The target is the barstar (barnase inhibitor) domain-containing protein from Fimbriiglobus ruber.

Target sequence: MTYLDADGQVQERFDWEMLRSGPVTLFRKPAVLAESVTWLERHDYTVAQADCENCRSEEEVLWAIGGALAFYRWPCPGLDGFNDDCRYIKVPTKGGFAVVLHRFDAVAVAFPEFARHVLDILARESWYNLLFGRRLICMVRSEDLWIQFGPVGGCEPRWNWREWSNADRV

Starting minibinder: SESEKLAIDFKYYDRLAQALGYPDELIYKSMDILRKLFKVLADEYDNTDDKEKKEFLSVRMSRIEKILEALDRQLEENAARNN

Structure prediction before any mutation:
Amino acid sequence: MTYLDADGQVQERFDWEMLRSGPVTLFRKPAVLAESVTWLERHDYTVAQADCENCRSEEEVLWAIGGALAFYRWPCPGLDGFNDDCRYIKVPTKGGFAVVLHRFDAVAVAFPEFARHVLDILARESWYNLLFGRRLICMVRSEDLWIQFGPVGGCEPRWNWREWSNADRV
Amino acid sequence: SESEKLAIDFKYYDRLAQALGYPDELIYKSMDILRKLFKVLADEYDNTDDKEKKEFLSVRMSRIEKILEALDRQLEENAARNN
Repeated sequence: MTYLDADGQVQERFDWEMLRSGPVTLFRKPAVLAESVTWLERHDYTVAQADCENCRSEEEVLWAIGGALAFYRWPCPGLDGFNDDCRYIKVPTKGGFAVVLHRFDAVAVAFPEFARHVLDILARESWYNLLFGRRLICMVRSEDLWIQFGPVGGCEPRWNWREWSNADRV
Repeated sequence: SESEKLAIDFKYYDRLAQALGYPDELIYKSMDILRKLFKVLADEYDNTDDKEKKEFLSVRMSRIEKILEALDRQLEENAARNN
């Protein structure tokens, strides 16, 4: 059952919703994402944010994300090194950790297979952490409503339901 | 704890499976570990009256079911590739 068809019937905590749907959640509106980040911070999440809009190479993307995650490797290790480094994300036992990737649609247009692999790496770490009872969430902001990554971590990323329920309407 | 040991084991075998292209025997091993973990979490679910704890256990169990479905699809793909 999808939670997208239940206006006002979704009573689950915001982070439970995202974790149940899959490790990667899509956001369109900056305001919806900002409200979500505020909620997470109030619930003891560490939030790391990377802006991918002006990245011109795969290396620059990994630099932006690795910097946000406080990876100290230099030179950039490529996807294999990124995979290894993601093993060491310190996910709190209370609250959790959220990785926010702004404008990752720009990365997906320029480097589609690379973008999918980056998300797959994060999605797998989210799986592993959830089995330990730790909450690692990946949030992707995309201005492209038609973006498709295919399955990452065995699940297709889905849009946050609040993208449709937070419309200014009376 | 038993759930932590099972999670460690799953992580090890799933990473090994990923590196080796998800051969059937590693998929079966990973699935066996997940079924045991699911049972441990279900027992915890039945033995707590804390509603928030139950909800988080439900989330974790739901994700295990989705991972099992993904692994089962991989077995089907492996079978199709060998035919």

Nothing here was tested at the bench: the structures and every change in binding are a model's predictions.

The first step is I8Y, and computed binding is essentially level with that of the parent, the best design so far. In the binder's first helix, isoleucine rests against target F132, and tyrosine does the same. The larger ring finds no new partner, so the starting design remains the parent.

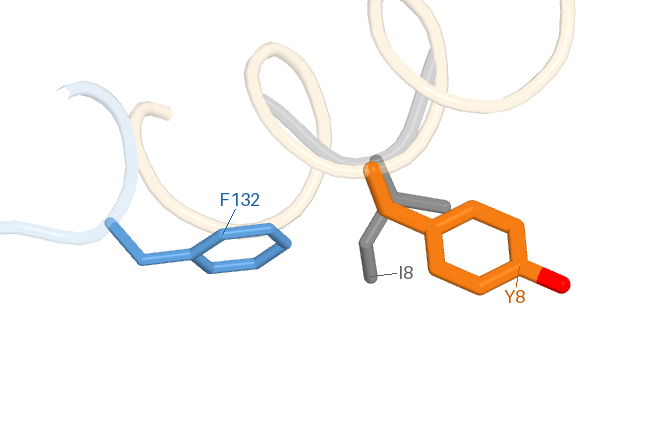
I8Y beside target F132, with the old side chain gray, the new one orange and target residues blue. Dashes in these pictures mark polar contacts in a single prediction; the discussion ignores those that don't recur across predictions.

With S58R, computed binding goes down sharply. The serine, in the binder's third helix, hydrogen-bonds to target R20, whereas arginine makes no lasting contact. The likely trouble is that a small hydrogen-bonding partner has given way to a long, positive side chain beside another positive charge.

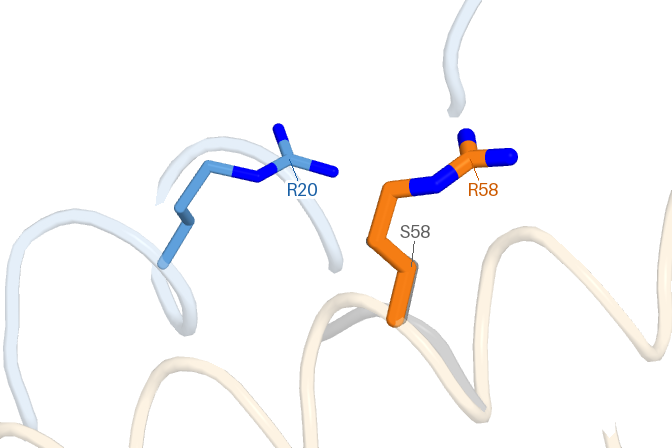
S58R and target R20.

D14Q+R60Q comes out far behind in the prediction. In the parent, binder D14 forms a salt bridge with target R124 and both hydrogen-bonds to and leans on Y128. Binder R60 hydrogen-bonds to the backbone of target L130 and L131 while lying against L130 and G133. Glutamine has neither aspartate's charge nor arginine's reach, and the variant cannot be placed reliably on the target. Either edit could be responsible.

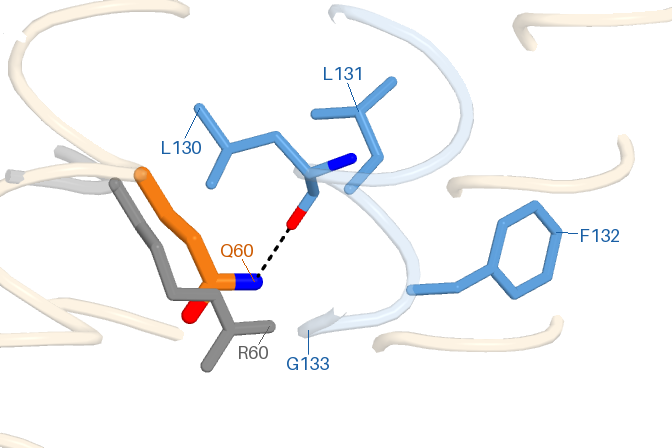
R60Q with target L130, L131, F132 and G133.

Next is F10Y+R15L, which is much inferior by the score and has no trustworthy binding geometry. Binder F10 sits against target Y128 and L131, a greasy spot where an added hydroxyl may be unwelcome. Binder R15 lies near the like charge of target R87, but it also packs against R87 and Y128 and pairs with E125. Leucine would remove the repulsion and the salt bridge together. The effects of the two edits cannot be separated.

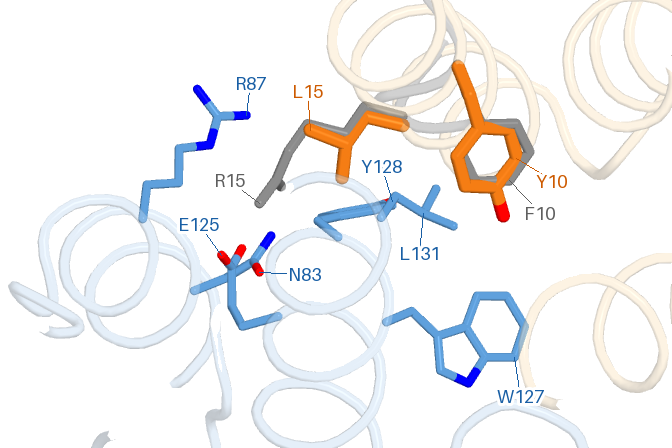
R15L and F10Y overlaid on the parent's pose, near target R87, E125, Y128 and L131.

For S3Y+R81K, computed binding goes up. Serine 3, near the start of the first helix, has no persistent partner, while tyrosine reaches target L131, covering it and hydrogen-bonding to its backbone. Position 81 stays off the target as either arginine or lysine. Elsewhere, binder E52 and E55 settle against target W16, and binder A7 and L34 leave L131. The tyrosine is the more plausible source of the gain, though it is not tried alone. Both edits enter the new parent.

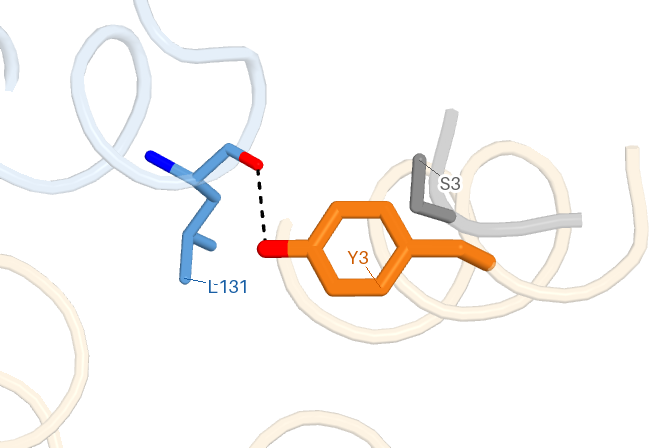
S3Y and target L131.

A7V sends computed binding steeply down. Alanine, in the first helix, touches target F132, and valine touches both F132 and L131, but the whole binder shifts. Binder I8 comes off F132, K66 leaves target C155, and the backbone of S58 loses its hydrogen bond to target R20. The local gain seems to come at the expense of fit elsewhere, although the contacts do not reveal why the binder moves.

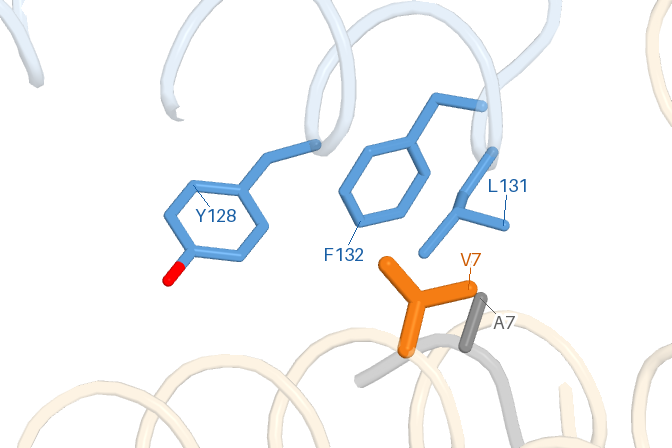
A7V among target Y128, L131 and F132.

The pair F10D+Y22R falls well behind the parent in the prediction, with no dependable placement. Aspartate puts a charge where binder F10 covered target Y128 and L131. Arginine replaces Y22, a binder loop residue that only grazes target R124 in this parent, and could bring like charges together. Both are plausible liabilities, and this step does not distinguish them.

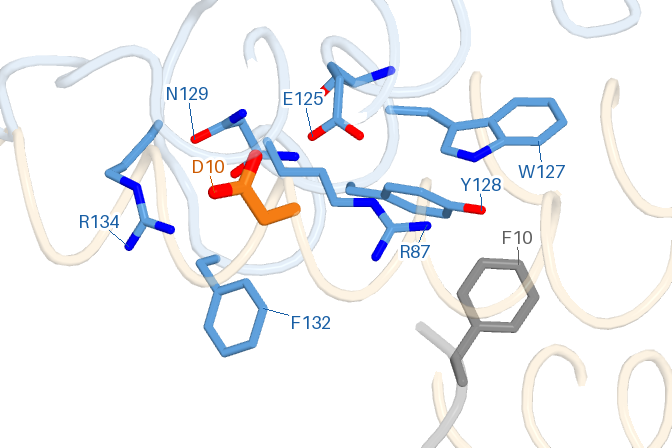
F10D superimposed on the parent's pose, with nearby target residues including E125, W127, Y128 and F132.

Y3R+R63H is markedly inferior by the score. Arginine at binder position 3 only brushes target L131 and F132, giving up the tyrosine's packing and hydrogen bond. In the third helix, R63 had hydrogen-bonded to the backbone of target L19 and stretched across G22, P23, W127 and L130, and the shorter histidine keeps only L130. Coverage thins at both sites, so the loss cannot be assigned to one.

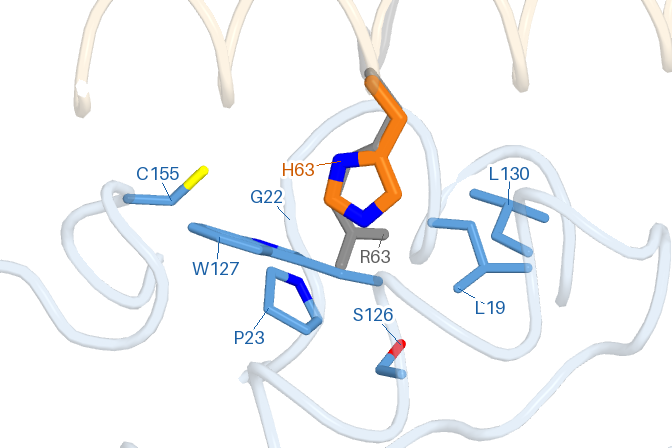
R63H with target L19, G22, P23, W127 and L130.

With E55D, computed binding drops a long way, and the binder has no well-defined position. The parent's glutamate, in the third helix, lies against target W16 and E12, despite sharing the charge of E12. Aspartate keeps that charge on a shorter stalk, perhaps offering less nonpolar surface to the tryptophan. It also favors a helix less, though neither explanation is established.

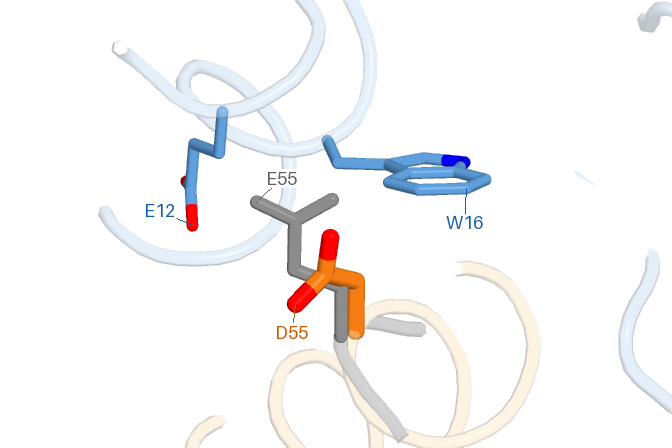
E55D laid onto the parent's pose, beside target E12 and W16.

Q18L also comes out far behind in the prediction. Glutamine, in the binder's first helix, rests against target R124, and the leucine variant yields no convincing complex. A polar amide may suit the surroundings of that charged side chain better than a branched hydrocarbon, but the modest contact hardly explains so large a loss.

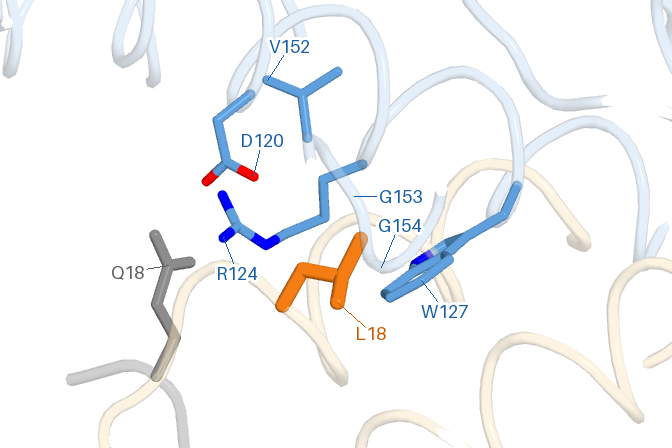
Q18L overlaid on the parent's pose, near target D120, R124 and W127.

The edit R63M is superior by the score. Methionine gives up the arginine's hydrogen bond to the backbone of target L19 and its contacts with G22 and P23, and lies against W127, L130 and L131. A flexible, uncharged side chain probably fits this hydrophobic patch better. Farther off, binder Y22 packs against target R124, and binder E52 gains packing and a hydrogen bond with the target's own Y3. The methionine is carried forward in the new parent.

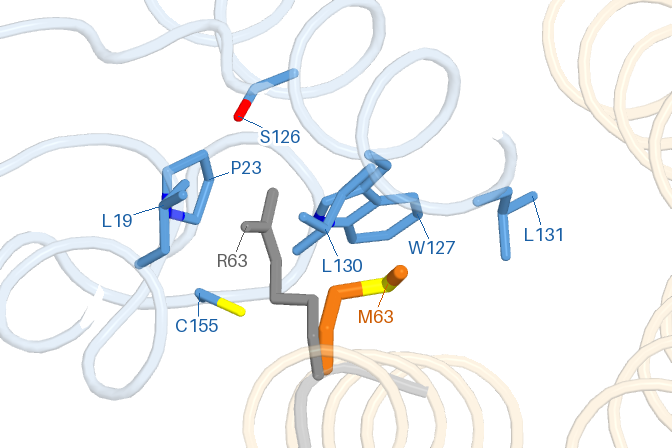
R63M amid target L19, P23, W127, L130 and L131.

A7I leaves computed binding about where it was, and the parent stands. Like valine earlier, isoleucine adds target L131 to the alanine's contact with F132. Binder E4 moves onto F132 as I8 and K11 come off it, so contacts are mostly traded. Since isoleucine is larger than valine and also branched, bulk alone cannot explain the valine result. The parents differ at position 63, which further clouds the comparison.

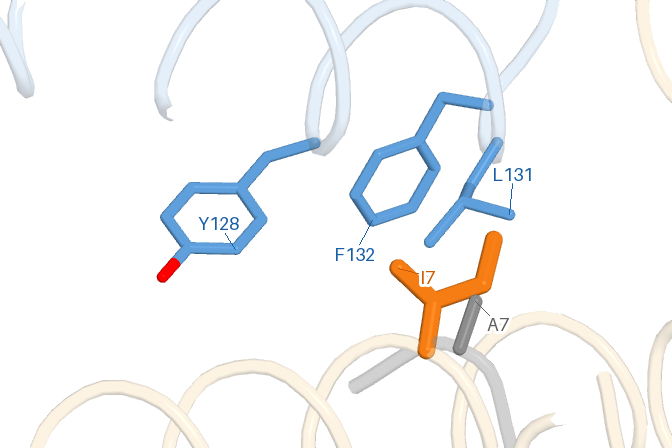
A7I with target Y128, L131 and F132.

E55L+I67Q draws level with the parent in the prediction and is not kept. In this parent, binder E55 packs against target Y3 and W16 and forms a salt bridge with R20. Leucine loses the bridge, keeps both aromatic neighbors and adds target M1. Glutamine at binder position 67 stays on target W127, as isoleucine did, and adds a hydrogen bond to the backbone of G153. Other packing rearranges, and gains may be masking losses. Taken with E55D, this suggests that nonpolar reach matters more than charge at position 55.

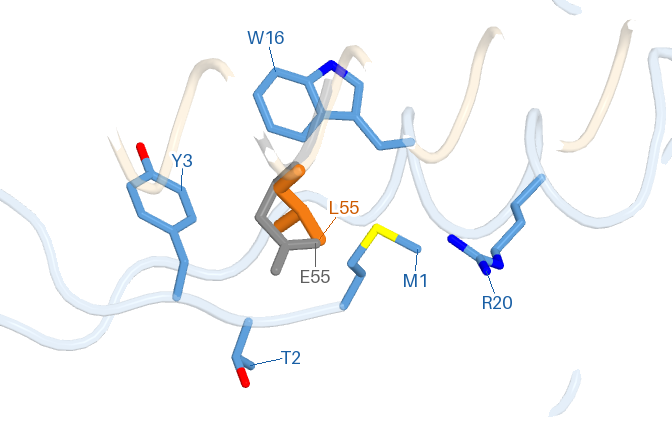
E55L near target M1, Y3, W16 and R20.

Under Y22F+E52R, computed binding goes down heavily and no reliable complex emerges. Phenylalanine lacks the hydroxyl with which binder Y22 can hydrogen-bond to target R124. Binder E52, in the third helix, pairs with target R13, hydrogen-bonds to target Y3 and packs against that ring and W16. Reversing its charge would turn the attraction to R13 into repulsion, though the loop edit may contribute too.

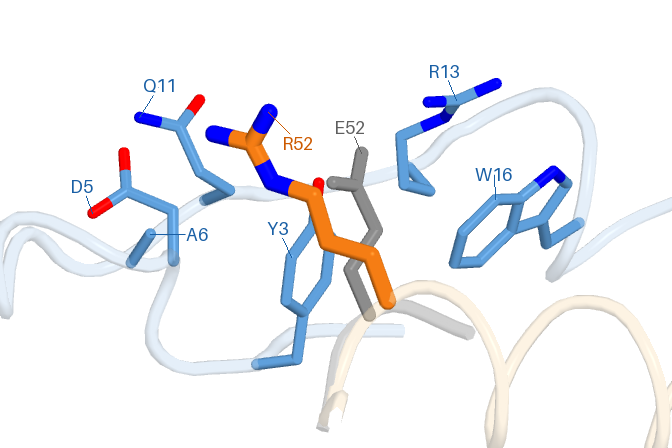
E52R superimposed on the parent's pose, with target Y3, R13 and W16.

E52L is neither superior nor inferior by the score, so the parent is unchanged. Leucine stays against target W16 but loses the salt bridge to R13 and the contacts with target Y3. Those polar interactions therefore look dispensable. The preceding loss more likely reflects the introduced positive charge, the missing hydroxyl at position 22, or both.

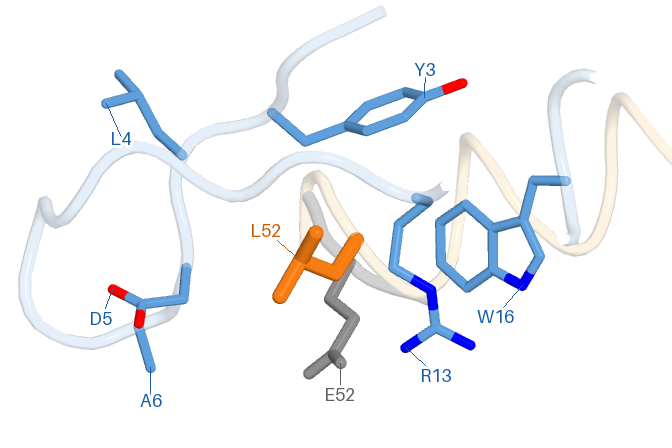
E52L beside target Y3, R13 and W16.

K11Q makes little difference to computed binding and is not adopted. Lysine, in the binder's first helix, lies along target Y128 and F132, while glutamine retains only Y128. Neither the positive charge nor the touch on F132 appears to count for much.

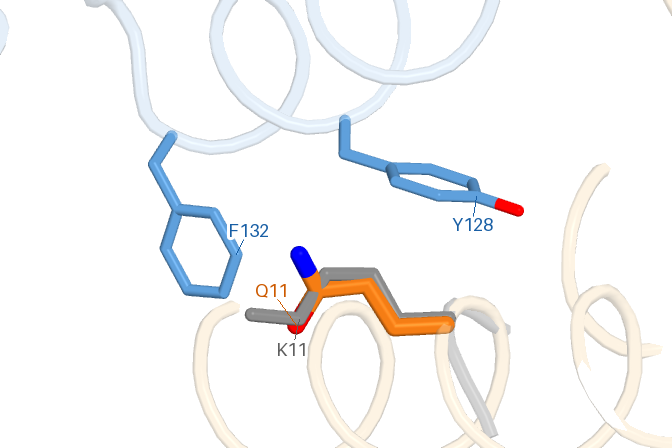
K11Q with target Y128 and F132.

The best design overall is S3Y+R63M+R81K, which comes out far ahead of the start in the prediction and has a confidently modelled interface.

Final minibinder: SEYEKLAIDFKYYDRLAQALGYPDELIYKSMDILRKLFKVLADEYDNTDDKEKKEFLSVRMSMIEKILEALDRQLEENAAKNN

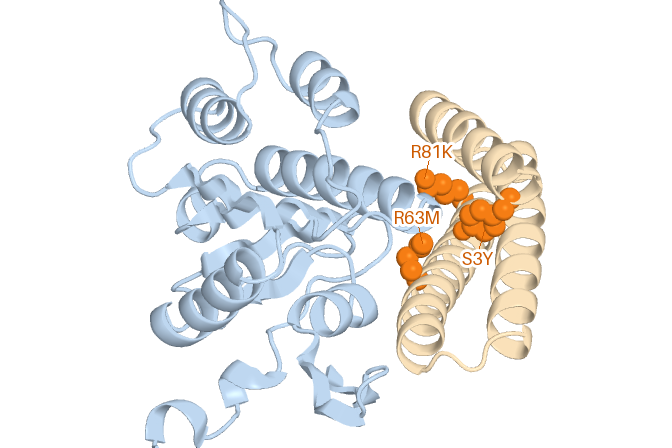
The final complex, with the target pale blue, the binder pale orange and the side chains that differ from the start as orange spheres.

The predictions favor a binder that covers the target's W127, Y128, L130, L131 and F132 with aromatic and aliphatic side chains. Methionine at binder position 63 has the most direct support, followed by tyrosine at 3, with F10 also on this patch. Binder F56 and V59 extend the cover to target W16, although neither was varied.

Around that core, the predictions favor keeping the polar partners: binder D14, Q18 and Y22 at target R124, R15 at E125, a small serine at 58 beside R20, and R60 against the backbone of L130 and L131. Of these, only Q18 and S58 were tested singly. Binder positions 8, 11 and 52 accept the tyrosine, glutamine and leucine tried there, and 55 and 67 accept leucine and glutamine together. The changes to avoid are valine at 7, leucine at 18, aspartate at 55 and arginine at 58. On the weaker evidence of paired edits, so are polar groups at 10 and arginines at 3, 22 or 52.